# Reading a nanobody–endonuclease interface through its substitutions

The target, an endonuclease from Bacteroidota (possibly a single domain of it): MSEQQPYTVYALESESSGMLYIGFTEDVTRRLREHNAGKSKFTKGYRPWKLVYTEVVFGRKEARNREKFLKTSSGKKWLKEILKDGPIVQGIPASSADRE

The starting nanobody: QVQLVESGGGLVQAGGSLRLSCAVSGRTSNLQAMGWFRQAPGKEREFVAGISWITDSTYVADSAKGRFTISRDNAKNSVYLQMDSLKPEDTALYYCAAGLSFYPNPRRWAKIMDYWGQGTQVTVSS

The two are predicted to dock like this:
């Protein structure tokens, strides 16, 4: 039938609170602007938001499933783990916590 | 679906400069990030610099800060690494990579890059 539509599964981090917001969309640039313009009741109280994760997923069902995982406590823990390390520095030992 | 071809490597004396290019072709509309990585003999591949295709934010490894600059040219579908003040320890095979995921901590970008070029050699003599 039709080819699978790409969706962007994304995470925002509130600059004021550190809260994560997870969603998916066909247009993440527009959606981020909407959140920061206060057009979503749930997110407007924690503005400003910064985009801290994107992942292109093909198919709406697949994107929704990925969004659901990231909204779980395990998914959010995974996101926080990949976000907490700073830029790569020279000479970081290979044994430092680069696992999944 | 995406193809990456590096160029611009070569032999240069310490203190010199090189500009690496990465030509990007194929289905590029879904890319989220691109980066440069390098691997010296006997060492693990390491992040050098990267750029978000969504926000145009750039990231540079501490070992390269102040010396290397990443940029992109959308009209030419290309990404560049300007390398200045080169040192012998910069000697490595340099790879361009692109991914369908992005986040601002590049420590794990090597694990999420979906497409890799074949590499271009940079050799810095003392």
């Amino acid at each position: 039938m039709s080819e699978q539509q790409p969706y962007t599964v994304y995470a925002l981090e509130s600059e004021s609170s550190g809260m994560l917001y997870i969603g998916f969309t066909e247009d993440v640039t527009r959606r981020l602007r909407e959140h920061n313009a206060g057009k979503s009741k749930f997110t407007k109280g924690y503005r400003p938001w910064k985009l801290v994760y994107t992942e292109v997923v093909f198919g709406r069902k697949e994107a929704r499933n990925r969004e659901k995982f990231l909204k779980t406590s395990s998914g959010k823990k995974w996101l926080k783990e990949i976000l907490k390390d700073g830029p790569i520095v020279q000479g970081i030992p290979a044994s430092s916590a680069d696992r999944e | 679906q995406v193809q990456l071809v590096e160029s611009g490597g070569g032999l240069v004396q310490a203190g010199g400069s090189l500009r690496l290019s990465c030509a990007v072709s194929g289905r590029t509309s879904n890319l989220q990030a691109m980066g440069w990585f390098r691997q010296a003999p006997g060492k693990e591949r390491e992040f050098v610099a990267g750029i978000s295709w969504i926000t145009d934010s750039t990231y540079v490894a501490d070992s390269a800060k102040g010396r290397f600059t990443i940029s992109r040219d959308n009209a030419k579908n290309s990404v560049y690494l300007q390398m200045d003040s080169l040192k012998p320890e910069d000697t490595a095979l340099y790879y361009c990579a692109a991914g369908l995921s992005f986040y601002p901590n590049p420590r794990r970008w090597a694990k999420i890059m979906d497409y890799w070029g074949q590499g271009t050699q940079v050799t810095v003599s003392s």

The site combined a target strand, L51 to F58, with a helix bearing E81, I82 and L83 and the loop that followed it. In the nanobody, numbered sequentially rather than by an antibody scheme, CDR3 residues L100 and F102 paired backbone to backbone with target V56 and T54, while residues 103 to 108 reached toward the helix and loop. CDR1 met the strand through N30 and Q32, and framework F47 rested against target I88.

All structures and binding effects here were computed, and none was measured. Each mutant was built from, and compared with, the best design up to that point, called the template.

## 1. S101Y/N105Y/R108W

The calculation strongly disfavored this mutant and could not place it reliably. In the template's CDR3, S101 had skimmed target Y53, T54 and E55, N105 had hydrogen-bonded to the backbone of target I82, and R108 had lain against I82 while forming a salt bridge with target D98. Three aromatic rings may have been too bulky, but their effects could not be separated.

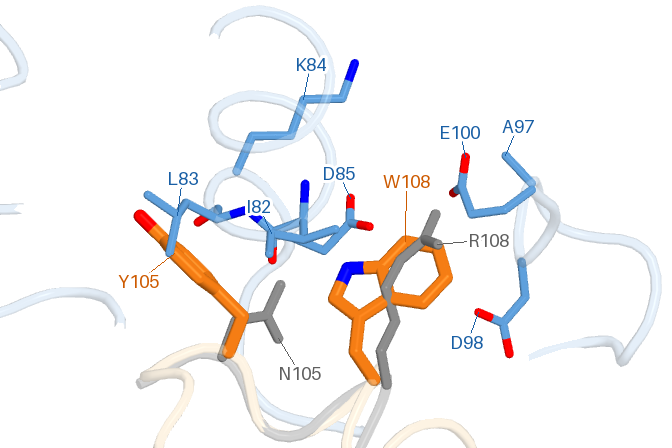
N105Y and R108W are overlaid on the template's pose near target I82, L83, D85 and D98, with old side chains gray, new ones orange and target residues blue. In every panel, a dashed line is a polar contact in that particular model; the discussion ignores those that don't recur across predictions.

## 2. Q32W

Q32W ranked far lower. The CDR1 glutamine had hydrogen-bonded to target T54 and leaned against V56, whereas the mutant had no dependable binding mode. A rigid indole probably could not fit where a slender, flexible amide had reached the strand.

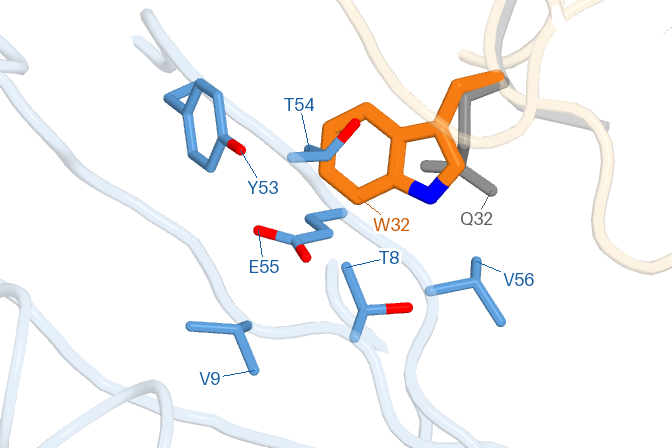
Q32W is overlaid on the template's pose beside target Y53, T54, E55 and V56.

## 3. N30V/P104M/R107V

The predicted effect was positive, and this mutant became the template. In CDR1, V30 touched the same target residues as the asparagine: P6, V56 and F58. In CDR3, V107 grazed target I92, where arginine had grazed D85 and D98. M104 kept proline's contact with target V52, exchanged L83 for K50, and formed a new backbone-to-backbone hydrogen bond with V52. As the binder repositioned, its R27 reached target F58 and its N105 lost the bond to I82.

Proline has no backbone NH to donate, so replacing it may have extended the pairing along the strand. With three simultaneous substitutions, however, none could be credited alone.

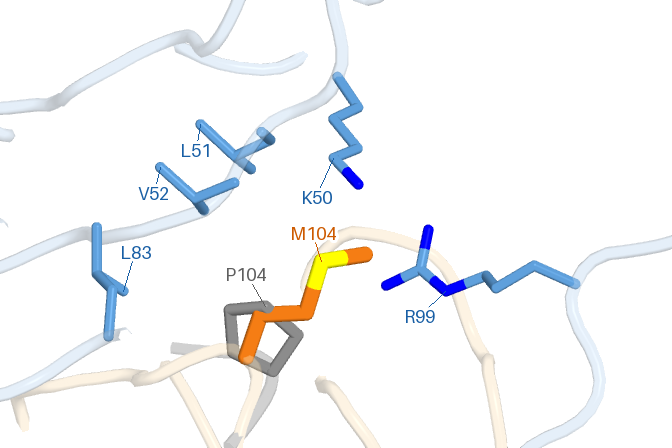
P104M is shown with target K50, L51, V52 and L83.

## 4. V30N

Restoring asparagine left the ranking essentially unchanged. N30 still met target P6 and V56, although both it and binder R27 lost touch with F58 in a shifted pose. The position evidently tolerated either a polar or a nonpolar side chain of this size, suggesting that valine had contributed little to the preceding gain. The template kept V30.

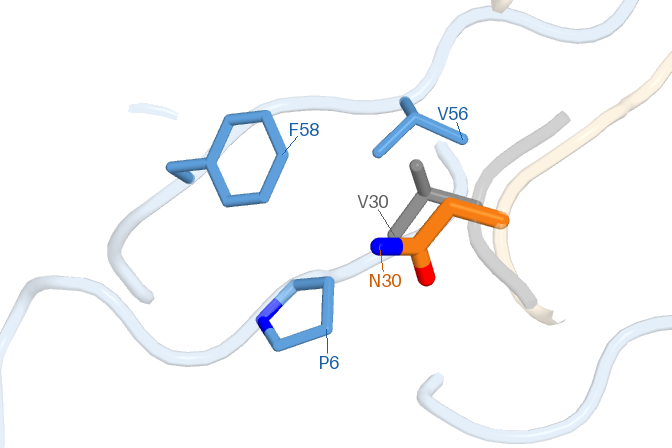
V30N is shown beside target P6, V56 and F58.

## 5. I54R/S101H/R108H

The modelled interaction became much weaker, and no trustworthy complex emerged. In the template, I54 of CDR2 had nestled against target V28 and L51, while in CDR3 S101 had lain at the edge of T54 and E55, and R108 against I82. A charge on a hydrophobic patch, a ring beside the strand and a shorter reach toward the helix were all plausible liabilities.

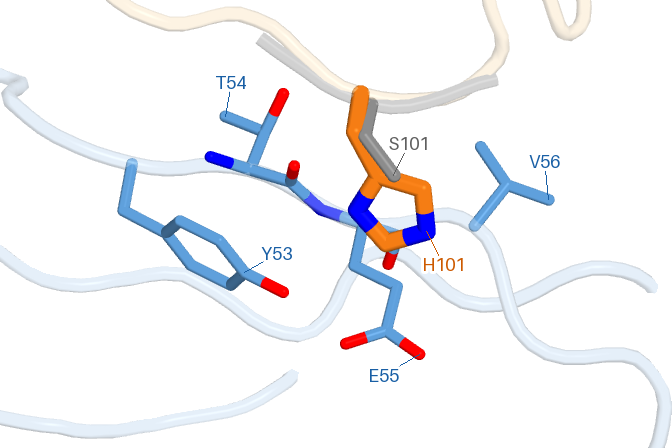
S101H is overlaid on the template's pose along target Y53 to V56.

## 6. T58S

The calculation was indifferent to T58S. Neither threonine nor serine at this CDR2 position contacted the target consistently, so the missing methyl group probably mattered little, although the pose moved. The substitution was not retained.

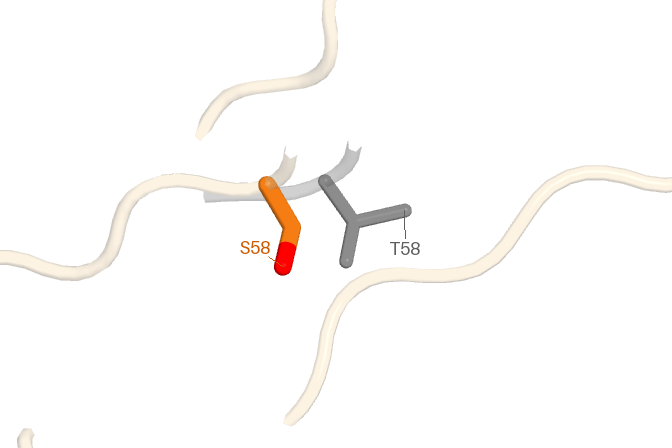
T58S is shown with no target residue near enough to be drawn.

## 7. V107R

V107R ranked higher and was carried forward. Valine had only brushed target I92, but the restored CDR3 arginine lay against I88. With the accompanying movement, binder N105 regained its bond to the I82 backbone and binder R27 left F58. Arginine's long aliphatic stem may have reached the target loop better than a short, branched side chain. The result also suggested that mutant 3 had improved despite R107V.

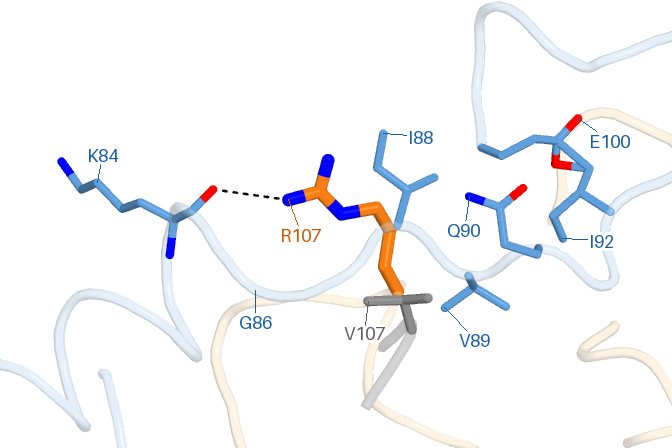
V107R is shown with target G86, I88, V89, Q90 and I92.

## 8. R108I

This substitution was predicted to destabilize the complex. Arginine had rested against target I82 in the helix, whereas isoleucine met I88 in the loop. The rearranged CDR3 gained hydrogen bonds from N105 and R107 to the target backbone at K84 and G86, yet the template remained ahead. Contact with the helix may have been worth more than these additions.

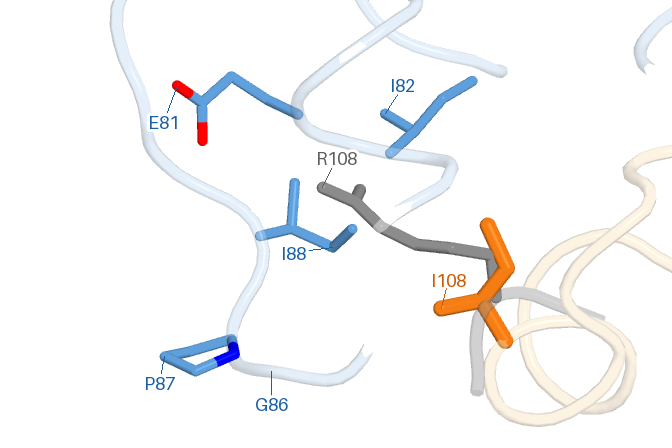
R108I is shown among target E81, I82, G86, P87 and I88.

## 9. I54F

The predicted effect of I54F was strongly negative. The CDR2 isoleucine had touched both V28 and L51 of the target. Phenylalanine kept V28 and made a hydrogen bond from its backbone to target T29, but lost L51. Since both side chains were hydrophobic, shape was the likelier issue: a flat ring seemed to suit this patch less well than a compact, branched group.

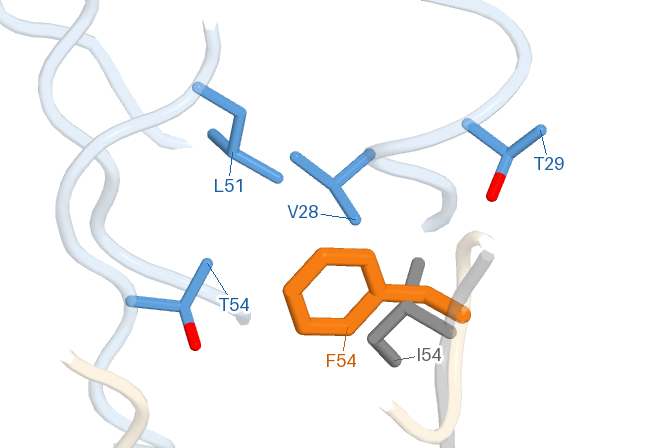
I54F is shown near target V28, T29, L51 and T54, with the old binder overlaid on the new pose.

## 10. L100G

With L100G, the modelled interaction weakened sharply. This CDR3 position kept its backbone pairing with target V56, but the binder moved and lost contacts elsewhere: V30 with target P6, the F102 backbone bond to T54, and the N105 bond to I82. Leucine may have braced the loop, with glycine allowing too much freedom. A residue that meets the target through its backbone can still need its side chain.

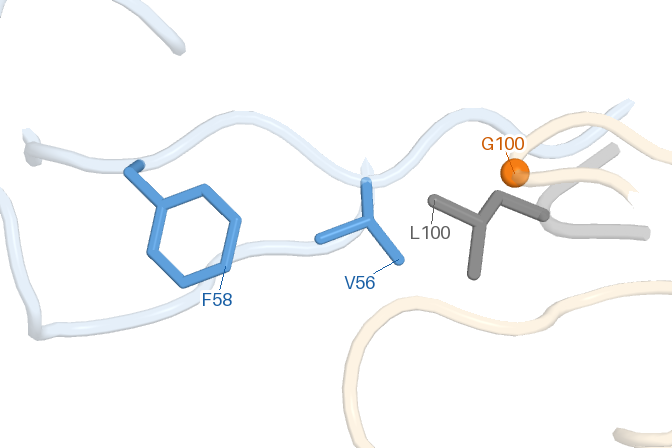
L100G is shown beside target V56 and F58.

## 11. M104S

The calculation favored M104S, which became the template. Serine preserved the backbone hydrogen bond and the contact with target V52 while giving up methionine's contact with K50. The binder settled differently, bringing its R27 to target F58 and its R107 to G86, and the bond from its N105 to I82 disappeared again.

A smaller side chain may have let CDR3 sit more comfortably while keeping the backbone NH that proline lacked. The N105 bond was apparently dispensable.

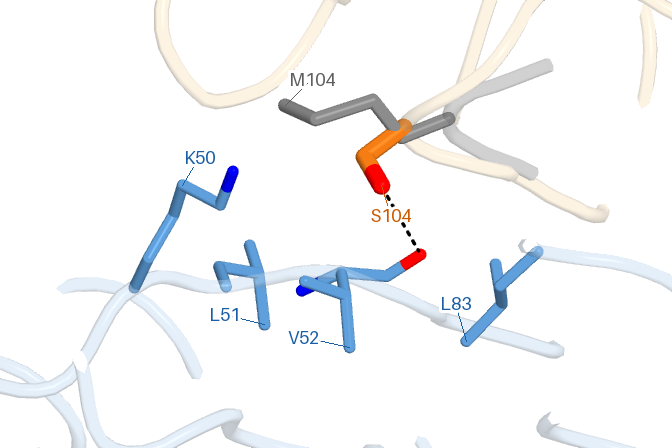
M104S is shown with target K50, L51, V52 and L83.

## 12. S101Y

On its own, S101Y ranked far below the template and yielded no reliable pose. Serine had made only glancing contact with target T54 and E55, but it sat between the CDR3 residues that paired with the strand. Tyrosine probably crowded that pairing, which could also have been enough to account for mutant 1.

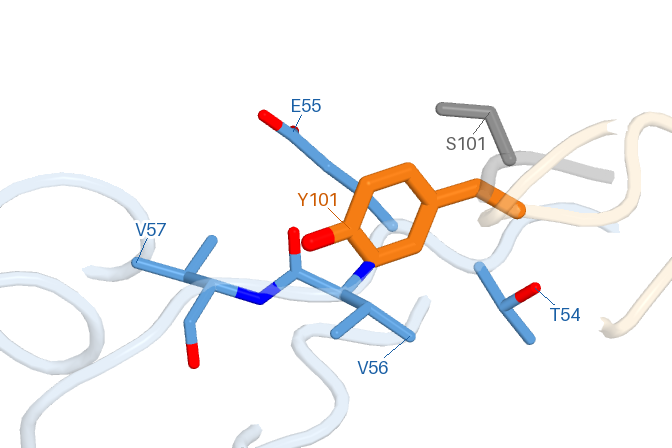
S101Y is overlaid on the template's pose along target T54 to V57.

## 13. P106G

P106G was predicted to destabilize the complex greatly. Proline had merely skimmed target I88, glycine made no lasting contact, and the pose changed. So small a loss of contact did not explain the result. Proline restricts the backbone, and it may have held the CDR3 turn in a useful shape.

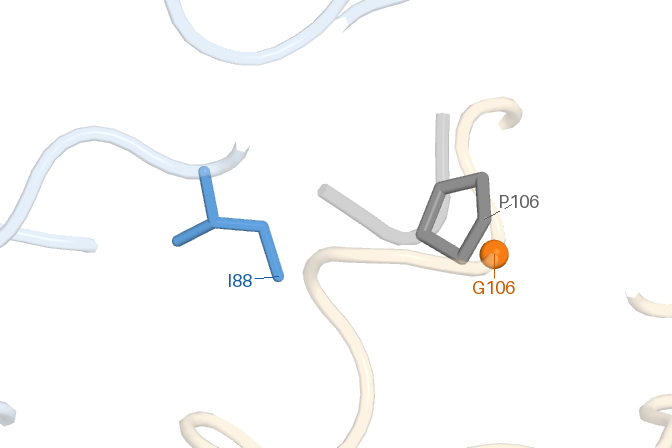
P106G is shown near target I88.

## 14. S101L

The calculation heavily disfavored S101L. As with tyrosine, serine's light contact with target T54 and E55 gave way to a complex that could not be modelled with confidence. Aromatic and aliphatic replacements had now fared alike, and the histidine in mutant 5 fitted the pattern. Limited room was the simplest inference, though a need for serine's hydroxyl could not be excluded.

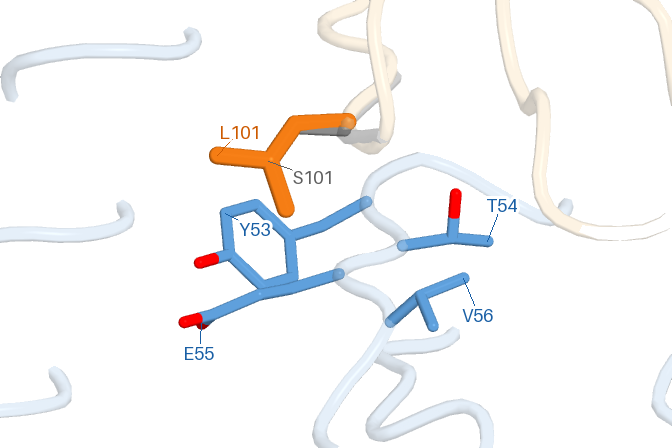
S101L is overlaid on the template's pose along target Y53 to V56.

## 15. Y103K/R107N/R108K

These CDR3 substitutions had a large negative predicted effect. Y103 had lain against target Y53 and I82, whereas lysine only hydrogen-bonded to the I82 backbone. R107 had followed target G86 and P87, bonding to the backbone at P87 and V89, but asparagine touched just D85. K108 kept neither arginine's salt bridge with target E81 nor its contact with I82, and binder F102 left V52 as the pose altered.

Keeping a positive charge at 108 did not preserve its contacts here, although the losses were too widespread to assign to one substitution.

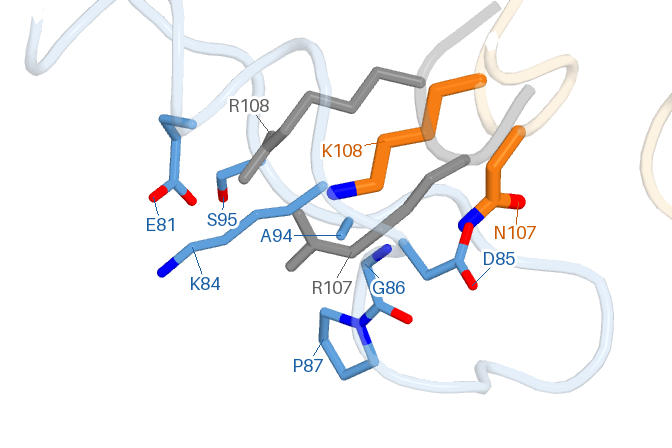
R107N and R108K are shown with target E81, D85, G86 and P87.

## 16. S104W/P106D/R108K

This mutant ranked much lower. W104 gave up serine's pairing with target V52 and lay along G86, P87 and I88 instead. D106 lost proline's faint contact with I88, and K108 again had no steady partner. Binder Y103 gained target L83 and N105 bonded to I82, but binder I54 lost target T54 and F102 lost V52. CDR3 seemed to have been drawn away from the strand, though any of the substitutions could have contributed.

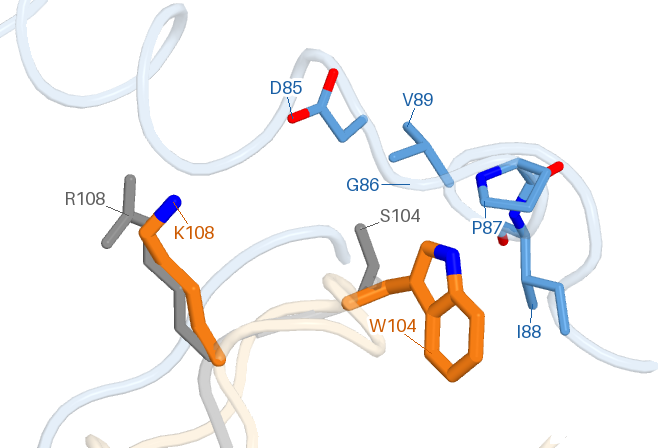
S104W and R108K are shown near target D85 to V89, with the old binder overlaid on the new pose.

## 17. Y103V

The predicted effect of Y103V was neutral. Valine touched target Y53 and I82 just as tyrosine had, suggesting that nonpolar contact sufficed without a ring or hydroxyl. Binder N105 gained a hydrogen bond to the target backbone at I82, and R108 gained bonds at E81 and I82, without lifting the ranking. Y103 stayed in the template.

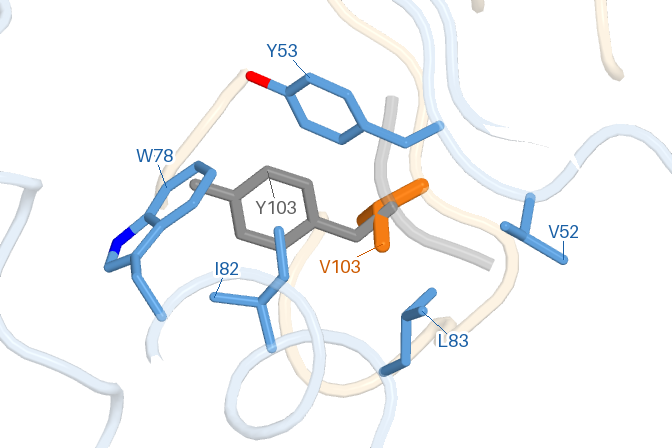
Y103V is shown with target V52, Y53, W78, I82 and L83.

## 18. S104G

The modelled interaction was about as strong with S104G, and serine was retained. Glycine lost serine's snug contact with target V52 but kept the backbone hydrogen bond, while binder V30 gained target V56 and F102 gained Y53. This supported the inference that position 104 served mainly through its backbone.

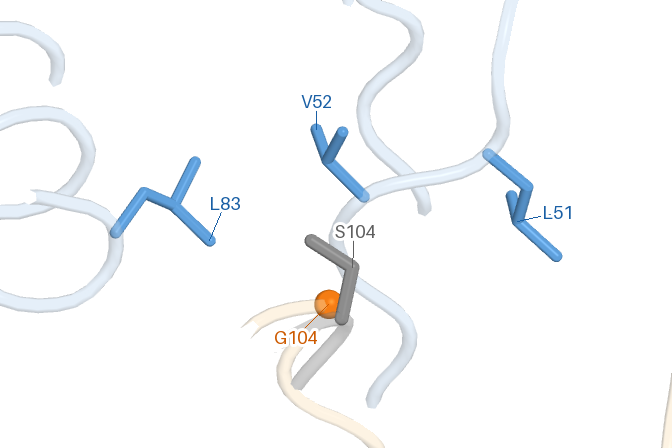
S104G is shown with target L51, V52 and L83.

## 19. Q32R/F102D/R108K

The calculation strongly disfavored this combination and found no credible docking arrangement. In the template, Q32 had bonded to target T54 and touched V56, F102 had covered V52 and paired with T54, and R108 had engaged E81 and I82. New charges beside a largely uncharged stretch of strand may have been costly, but no substitution was tested alone.

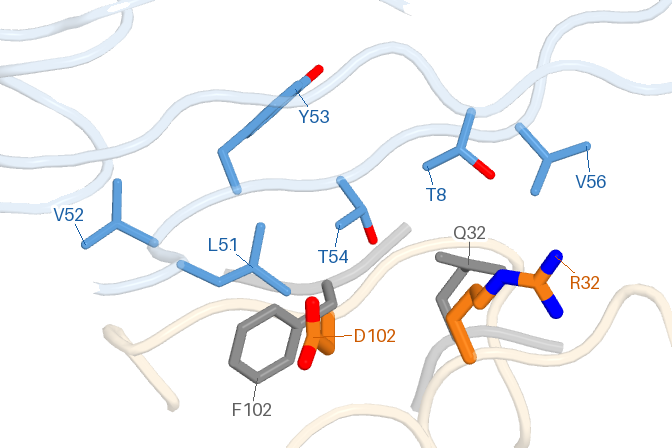
F102D and Q32R are overlaid on the template's pose near target V52, Y53, T54 and V56.

## The best design

Mutant 11 was the best overall, ranking far above the start with a confidently predicted interface. Because R107 had been restored, it differed from the start only by N30V/P104S.

Its sequence: QVQLVESGGGLVQAGGSLRLSCAVSGRTSVLQAMGWFRQAPGKEREFVAGISWITDSTYVADSAKGRFTISRDNAKNSVYLQMDSLKPEDTALYYCAAGLSFYSNPRRWAKIMDYWGQGTQVTVSS

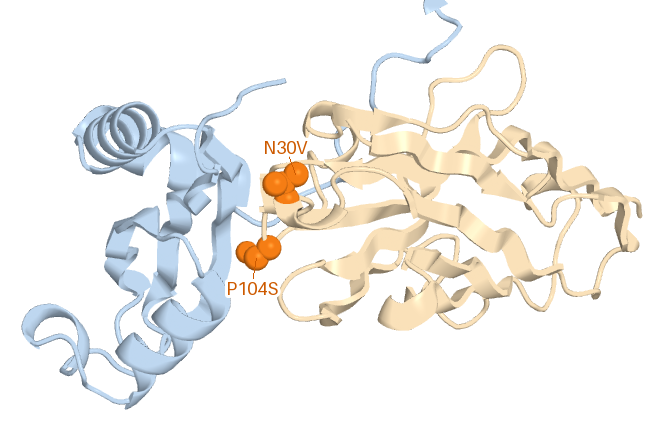
The final complex is shown with the target pale blue, the binder pale orange and the side chains that differ from the start as orange spheres.

## What the predictions favored

Above all, the predictions favored a CDR3 whose backbone at 100, 102 and 104 paired with target V56, T54 and V52. That arrangement went with leucine at 100, serine at 101, phenylalanine at 102 and proline at 106. At 104, a small residue with a free backbone NH did best, whether serine or glycine.

Around this core, the calculation preferred binder Q32 at target T54 and binder I54 against target V28 and L51. Tyrosine or valine at 103 suited target Y53 and I82, while arginines at 107 and 108 suited the G86 to V89 loop and the helix at E81 and I82, respectively. Binder positions 30 and 58 tolerated the modest changes tried.

The substitutions to avoid, by these predictions, were bulky residues at 101, tryptophan at 32, phenylalanine at 54, glycine at 100 or 106, and short branched residues in place of the arginines at 107 and 108. Extra hydrogen bonds toward the helix did not by themselves raise the ranking, and the favored designs kept CDR3 closely fitted to the strand.